Point mutations in an antibody Fv modelled against an archaeal thioredoxin domain

The target was a thioredoxin domain-containing protein from Archaea, possibly a single domain of a longer chain. Its site spanned helices, a strand and neighboring loops, and mixed acidic, small polar and hydrophobic side chains.

Target sequence: MTDAEPRVWIFYSSKTEPELLVFYADGLAYLKDNDIEMKVVDIAEDPDTARDYDVSSTPTVLIEKEGEIEEEFGVVSYLNGILEKENLKEIIEGKVED

Starting Fv: VH: QVQLQQSGAELVRPGTSVKISCKASGYTFKKKEMGWVKQRPGHGLEWIGDILPLLGIINYNEKFKGKATLTADTSSSTAYMQLSSLTSEDSAVYFCATMSIREAYWGQGTTLTVSS VL: DIQMTQSSSSFSVSLGDRTTITCKASEDISNFLAWFQQKPGNAPRLLISGASTLQTGVPSRFSGSGSGKDYTLSITSLQTEDVATYYCQQLRSYPLTFGGGTKLEIK

The predicted pose of the binder on its target:
């Protein structure tokens, strides 16, 4: 019985973190390689989506399952490398126990 | 509603150690960084370090390496900071704090007095 | 380490006036800056994140601005409850340093 696949939202600002997507390319590739739905939102280009998800600061990572936001990671999590490949794997895959 | 409840005030002698606790509720403890902040009168706020239990990551301000040791117990949702080799310079209020994308949450503070 | 300097340690301001509190970083912090308010006996309260994003429940008379190394917290129409010490904190890189604080007083 498979759980519903998560959707990963990555909110950033190309005006304040222009290198974010390049710096974490390996983490983003992990999501793509495992067919994990990823939504990258540049709030400089799309402030409406940020407002719809009540995202007021960047970078922000949201984990959505079945239409509900289950996890929220803010700027301090970003500084700890939440978007690095191995850390994303732990967040997405590592909690299999009930 | 997020709450951070710290252990009570400590009065200790120089050269000893103390361990301050910060019990968290209202969020998934292991998935959020717990930071620690020192406040002395006239010196403002100093960031000591933080711990992310999920990934086993600990970051220290170099000024506090060897002074502070951060640990966490995910089964009790409690973060700890041990301060060693205490001197009068360690007398301060110590806060634990964590930040959501919308708010920051702070413990009530723990006053440490190191007296000779 | 990135040093954060708040050049004034205190201001005396009249009720209803506009005041600004400044914070200067030793290097570019790209708006990775938070502002906190602290009243005696209490823990700090987050007012502004990302240099300019007002937090939920914070009165609209507070605003943040700046870029690069230079940042400002503005309070329009000062109220009695705004008497506090204000700190900036950079979140650009570890260690996550605070400014020295600016105490706001009523004259």
């Amino acid at each position: 019985m498979t759980d519903a696949e998560p959707r990963v939202w990555i909110f950033y600002s190309s005006k304040t973190e222009p290198e974010l997507l390049v710096f974490y390319a390996d983490g983003l590739a992990y999501l793509k390689d495992n067919d994990i739905e990823m939504k990258v939102v540049d709030i400089a280009e799309d402030p409406d989506t940020a407002r719809d998800y009540d995202v007021s600061s960047t970078p922000t990572v949201l984990i959505e399952k079945e239409g509900e936001i289950e996890e929220e990671f803010g700027v301090v999590s970003y500084l700890n490398g939440i978007l690095e490949k191995e850390n994303l794997k732990e967040i997405i895959e590592g909690k299999v126990e009930d | 509603q997020v709450q951070l409840q710290q252990s009570g005030a400590e009065l200790v002698r120089p050269g000893t150690s103390v361990k301050i606790s910060c019990k968290a509720s209202g969020y998934t403890f292991k998935k959020k960084e717990m930071g620690w902040v020192k406040q002395r009168p006239g010196h403002g706020l100093e960031w000591i370090g933080d711990i992310l239990p999920l990934l086993g990551i600990i970051n220290y301000n170099e000024k506090f390496k060897g002074k502070a040791t951060l640990t966490a117990d995910t089964s009790s949702s409690t973060a700890y900071m041990q301060l060693s080799s205490l001197t009068s310079e360690d007398s301060a209020v110590y806060f634990c704090a964590t930040m959501s994308i919308r708010e920051a949450y702070w413990g009530q503070g723990t006053t440490l007095t190191v007296s000779s | 380490d990135i040093q954060m300097t708040q050049s004034s340690s205190s201001f005396s301001v009249s009720l209803g006036d506009r005041t600004t509190i400044t914070c200067k970083a030793s290097e570019d912090i790209s708006n990775f800056l938070a502002w906190f308010q602290q009243k005696p006996g209490n823990a700090p309260r987050l007012l502004i994140s990302g240099a300019s994003t007002l937090q939920t429940g914070v009165p609209s008379r507070f605003s943040g601005s700046g870029s690069g190394k230079d940042y400002t917290l503005s309070i329009t129409s000062l109220q009695t409850e705004d008497v506090a010490t204000y700190y900036c904190q950079q979140l650009r890189s570890y260690p996550l340093t605070f400014g020295g604080g600016t105490k706001l007083e009523i004259k």

All structures and effects on binding were estimates from structure prediction, and none was measured. Binder residues are marked VH or VL and numbered sequentially along each chain, without an antibody numbering scheme; unmarked residues belong to the target. Each mutant was made from and compared with the incumbent, the best design up to that point.

The first mutant changed VL leucine 91 to isoleucine in CDR-L3, where the leucine rested against Val75. It underperformed in silico by a wide margin. The complex could not be modelled reliably, so its contacts were unknown. Moving the branch next to the backbone may have made the side chain harder to accommodate.

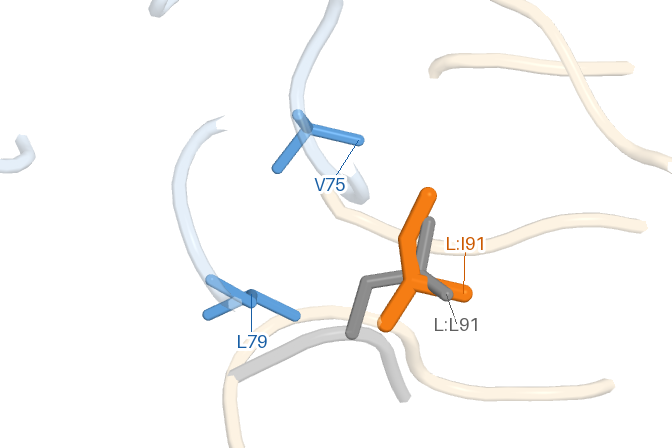
VL leucine 91 to isoleucine near Val75 and Leu79, with the old side chain in gray, the new one in orange and target residues in blue. In every panel, a dashed line is a polar contact in that particular model; the discussion ignores those that don't recur across predictions.

In CDR-H2, mutating VH leucine 55 to glycine removed a side chain that lay against the helical residues Asn87 and Glu90. The mutation was computed to be unfavorable. No dependable binding geometry emerged, but glycine presumably left this helix surface uncovered and loosened the loop.

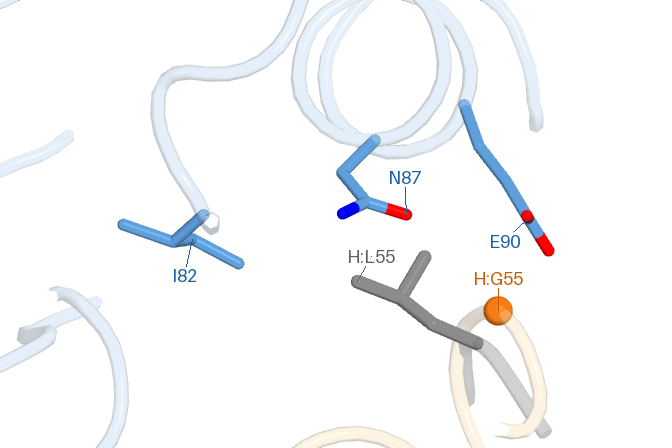
VH leucine 55 to glycine, with Ile82, Asn87 and Glu90.

VH glutamate 33 to aspartate shortened a CDR-H1 residue that contacted Val76 and Ser77 and hydrogen-bonded to Asn80 and to both the backbone and side chain of Ser77. A much weaker binder was expected, and its placement was uncertain. Aspartate kept the charge but probably lacked the reach for these bonds.

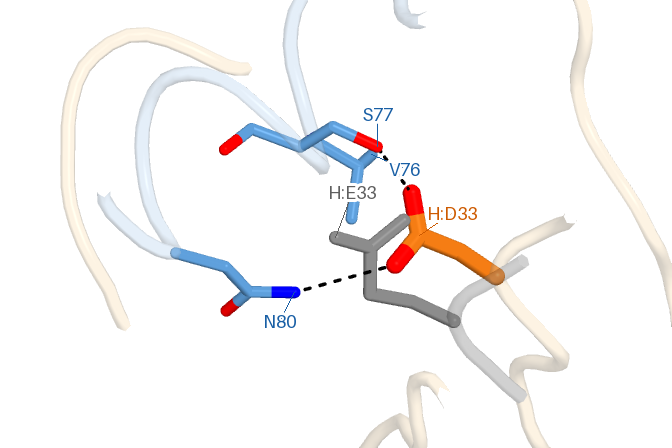
VH glutamate 33 to aspartate, with Val76, Ser77 and Asn80.

The mutation of VH aspartate 50 to glycine affected a CDR-H2 residue that only grazed Val76. It was predicted to destabilize the complex severely, and gave no trustworthy arrangement of the chains. So light a contact did not explain the size of the loss.

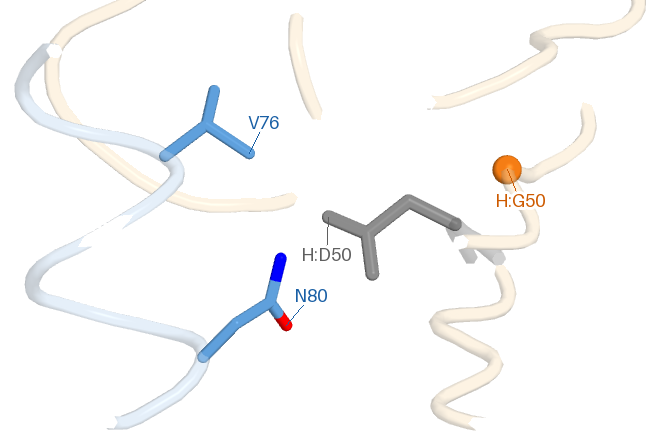
VH aspartate 50 to glycine, with Val76 and Asn80.

VH leucine 54 to proline altered a CDR-H2 position in marginal contact with Glu90 and Ile91. This mutant underperformed in silico, with its orientation on the target unresolved. Proline restricts the backbone and lacks an amide hydrogen, so it may have distorted the loop carrying VH Leu55.

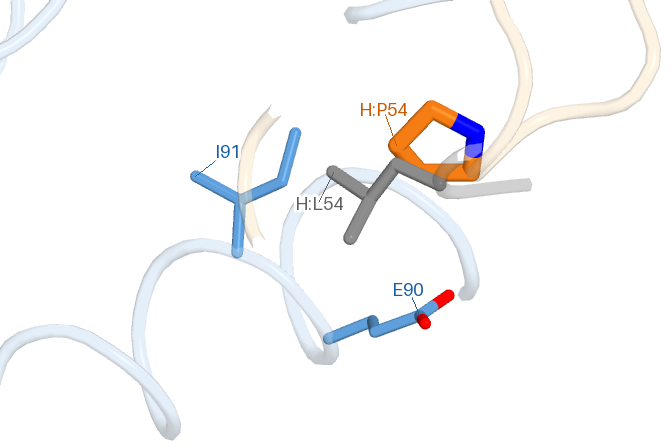
VH leucine 54 to proline, with Glu90 and Ile91.

Changing VH aspartate 50 to glutamine put a longer, neutral side chain at the position bordering Val76. This was computed to be highly unfavorable. The model was too uncertain to show contacts, although lost charge or added length could have been responsible.

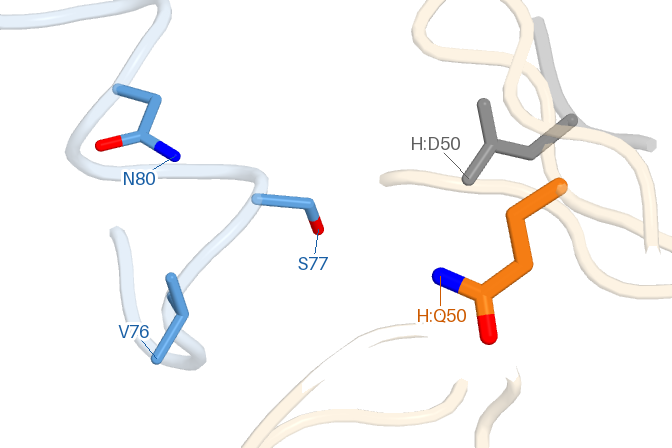
VH aspartate 50 to glutamine, with Val76, Ser77 and Asn80.

In CDR-L3, VL leucine 96 to phenylalanine enlarged a residue that brushed Leu79. The mutant was expected to be a far weaker binder and could not be placed with confidence. This position usually lies near the junction of VH and VL, where a rigid ring may have crowded the loops.

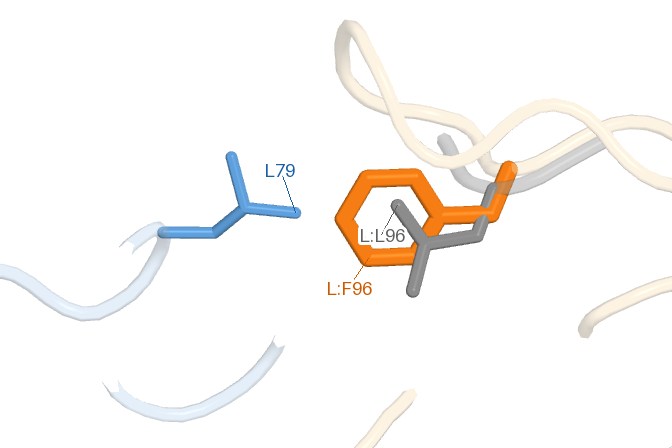
VL leucine 96 to phenylalanine, superposed on the incumbent's pose beside Leu79.

VH arginine 102 to lysine replaced a CDR-H3 residue that lay against Asp54, formed salt bridges with Asp54 and Glu72, and hydrogen-bonded to the backbone of Tyr53 and Asp54. Strong destabilization of the complex was predicted, and no reliable structure resulted. Lysine preserved the charge, but its amine probably could not span the partners reached by the broad guanidinium group.

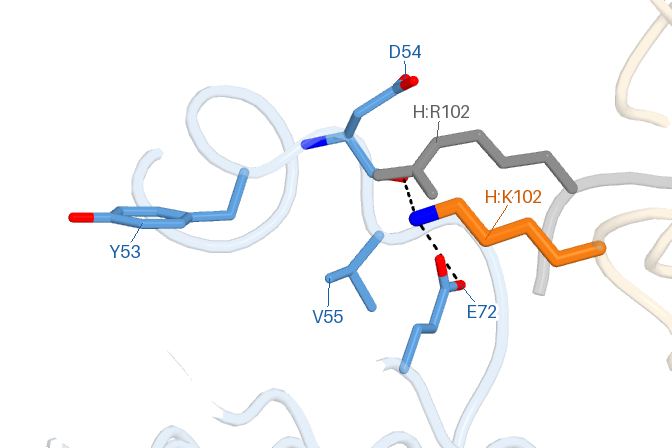
VH arginine 102 to lysine, with Tyr53, Asp54, Val55 and Glu72.

The mutation of VH isoleucine 57 to methionine concerned a CDR-H2 side chain nestled against Asn80. It was computed to be unfavorable, and the binding mode remained unclear. Flexible methionine may have offered a less defined surface than compact, branched isoleucine.

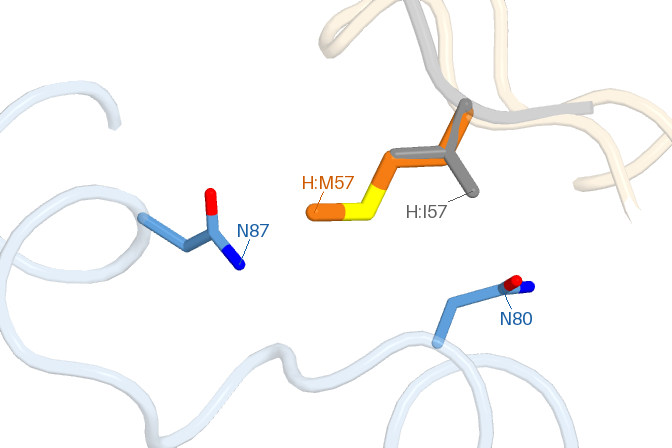
VH isoleucine 57 to methionine, with Asn80 and Asn87.

With VH aspartate 50 to glutamate, the residue at the edge of Val76 kept its charge and gained a methylene. The mutant underperformed heavily in silico, without a credible model of the complex. Since glycine, glutamine and glutamate all fared poorly, the position seemed to need aspartate's particular length and chemistry, perhaps to organize the surrounding loops.

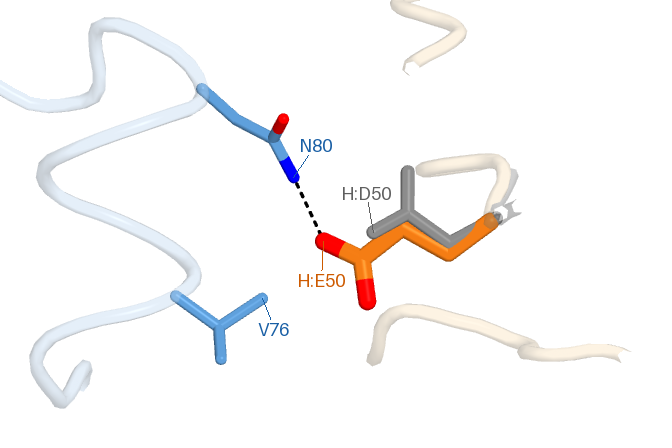
VH aspartate 50 to glutamate, with Val76 and Asn80.

VH glutamate 33 to tyrosine substituted an aromatic ring for the carboxylate that bonded to Ser77 and Asn80 beside Val76. The mutant was expected to be a much weaker binder, and its contacts could not be established. Taken with the aspartate mutant, this suggested a need for a hydrogen-bond acceptor of just glutamate's size and reach.

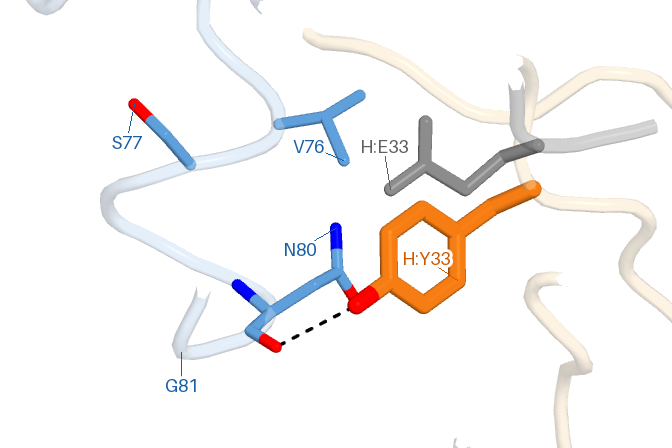
VH glutamate 33 to tyrosine, with Val76, Ser77, Asn80 and Gly81.

In CDR-H2, VH asparagine 59 to histidine exchanged an amide that hydrogen-bonded to Asn80. The mutation was predicted to destabilize the complex greatly. No firm geometry was obtained; the bulkier imidazole may have fitted badly among the binder residues gathered around Asn80.

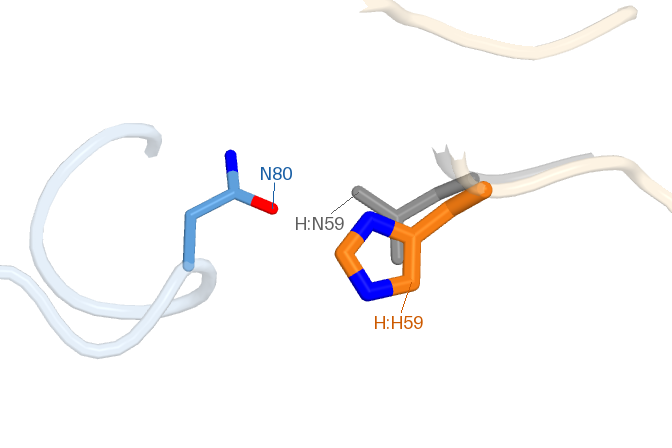
VH asparagine 59 to histidine, superposed on the incumbent's pose beside Asn80.

VL phenylalanine 32 to arginine replaced a CDR-L1 ring that sat against Glu17, Pro59 and Val75. The mutant outperformed the starting design in silico and became the incumbent. The arginine formed a salt bridge with Glu17 and kept the contact with Val75, though not with Pro59. Elsewhere, VH Leu52 and VH Leu55 came to rest on Ile82, while VH Asn59 and VL Tyr94 lost their hydrogen bonds to Asn80. Arginine probably suited this mixed patch because its tip paired with the acid while its aliphatic stem covered the valine.

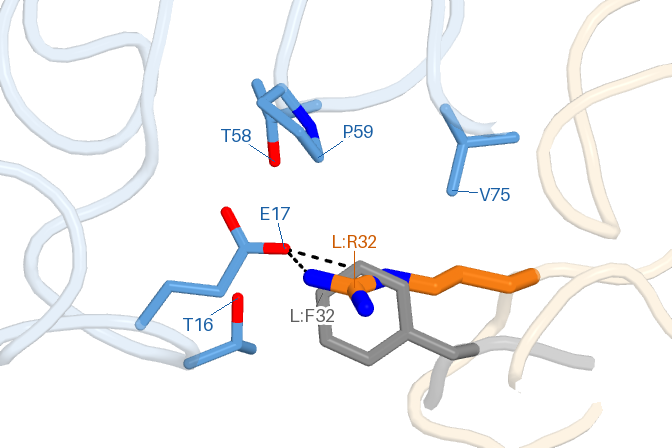
VL phenylalanine 32 to arginine, with Thr16, Glu17, Thr58, Pro59 and Val75.

Made on this new background, VH serine 100 to proline changed a CDR-H3 residue that skimmed Glu72. It was computed to be strongly unfavorable and left the Fv without a well-defined position. The original contact was too slight to account for this, and proline more likely bent the short loop out of shape.

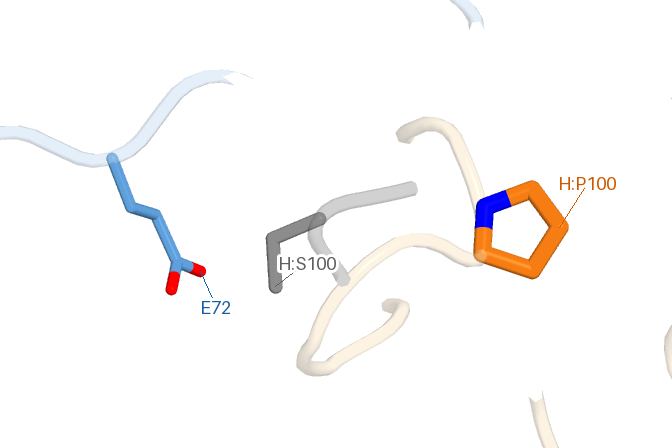
VH serine 100 to proline, superposed on the incumbent's pose beside Glu72.

At the adjacent position, VH isoleucine 101 to lysine replaced a side chain that leaned on Thr60 in the incumbent. The mutant was expected to be a stronger binder and was carried forward. The lysine made only glancing contact with Glu72, while VL Ser30 settled against Thr16 and VL Leu91 eased away from Val75. These contacts did not clearly explain the gain, though a positive charge may have complemented the acidic surroundings of Asp54 and Glu72.

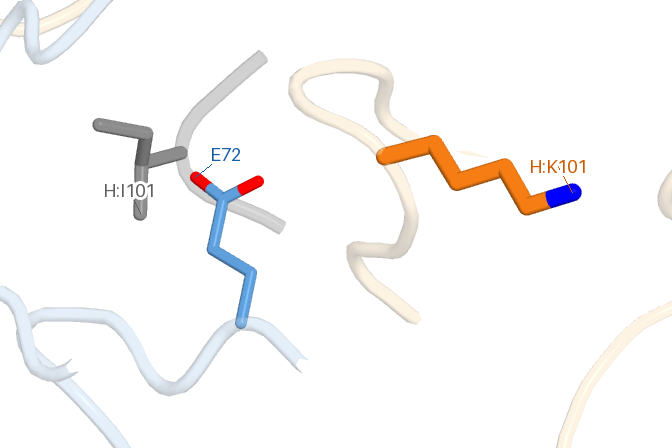
VH isoleucine 101 to lysine near Glu72, with the earlier binder superposed on the mutant's pose.

In CDR-L2, VL glycine 50 to tyrosine added a large side chain where the binder had only just reached Ser56 and Ser57. The mutation was predicted to stabilize the complex and joined the other two in the incumbent. The tyrosine lay across both serines and hydrogen-bonded to Thr58, and VH Lys101 gained a hydrogen bond to the backbone of Asp54. The ring likely filled space that glycine had left empty, with a hydroxyl well matched to this polar loop.

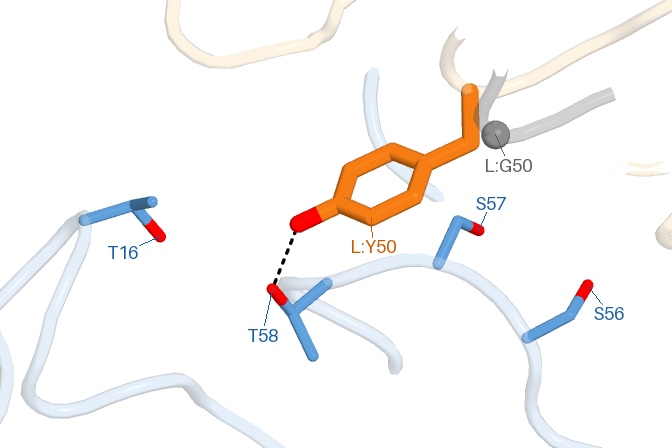
VL glycine 50 to tyrosine, with Thr16, Ser56, Ser57 and Thr58.

VL leucine 91 to isoleucine was then tested in the triple mutant, where the leucine lightly contacted Val75, Val76 and Leu79. It underperformed in silico and was not retained. The isoleucine fitted against Val75, so closer contact there did not ensure a better design. The losses on both backgrounds suggested that branching next to the backbone suited this position poorly.

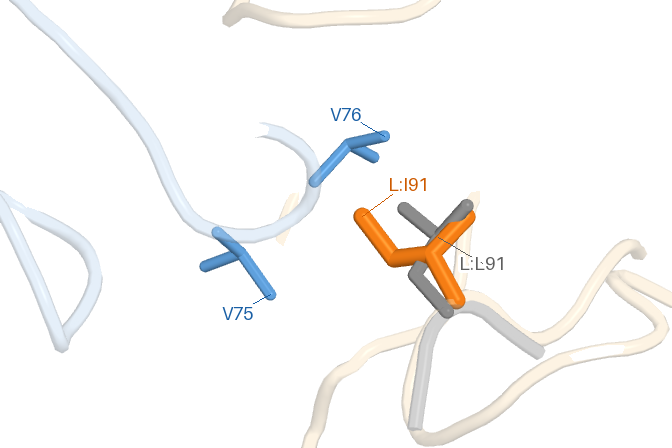
VL leucine 91 to isoleucine, with Val75 and Val76.

VL serine 93 to alanine removed a hydroxyl from a CDR-L3 residue at the fringe of Leu79. The mutation was computed to be roughly neutral, and the incumbent was kept. Alanine made the same faint contact, suggesting that the hydroxyl contributed little.

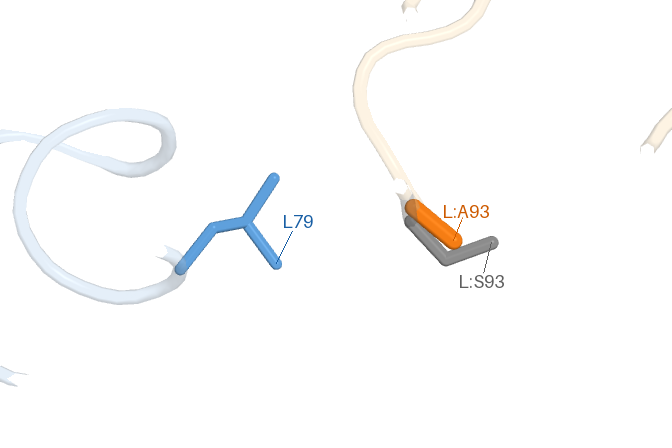
VL serine 93 to alanine, with Leu79.

The best design overall combined VL phenylalanine 32 to arginine, VH isoleucine 101 to lysine and VL glycine 50 to tyrosine. It far outperformed the starting Fv in silico, although its interface was predicted with only moderate confidence.

Final Fv: VH: QVQLQQSGAELVRPGTSVKISCKASGYTFKKKEMGWVKQRPGHGLEWIGDILPLLGIINYNEKFKGKATLTADTSSSTAYMQLSSLTSEDSAVYFCATMSKREAYWGQGTTLTVSS VL: DIQMTQSSSSFSVSLGDRTTITCKASEDISNRLAWFQQKPGNAPRLLISYASTLQTGVPSRFSGSGSGKDYTLSITSLQTEDVATYYCQQLRSYPLTFGGGTKLEIK

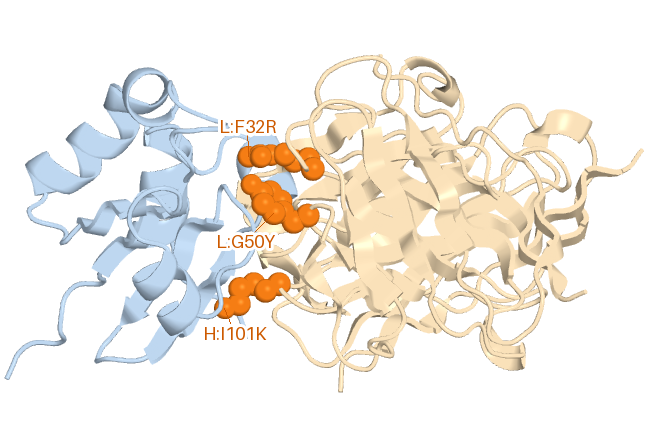
The whole final complex, with the target in pale blue, the binder in pale orange and side chains that differ from the start as orange spheres.

In this model, VL Arg32 paired with Glu17 and bonded to the backbone of Thr58, and the hydrogen bonds from VH Asn59 and VL Tyr94 to Asn80 were present again. VH Lys31 formed a salt bridge with Glu71. VH Lys101 lay against Glu72 and bonded to the backbone of Tyr53 and Asp54, a role first held by VH Arg102, which no longer made notable contacts. The preference for arginine at VH 102 was therefore shown only in the starting design.

Overall, the predictions favored long, positively charged side chains facing the target's acids, notably arginine at VL 32 and lysine at VH 101, together with tyrosine at VL 50 over the loop from Ser56 to Thr58. Around Ser77 and Asn80 they favored precisely sized polar groups, namely glutamate at VH 33, asparagine at VH 59 and the nearby aspartate at VH 50. Aliphatic side chains were preferred along the target's helices, with leucine at VH 54, VH 55, VL 91 and VL 96 and isoleucine at VH 57, whereas VL 93 accepted serine or alanine. The predictions argued against proline at VH 54 or VH 100, glycine at VH 50 or VH 55, and rings at VH 33, VH 59 or VL 96. They also disfavored seemingly conservative changes of length or branching at VH 33, VH 50, VH 57 and VL 91.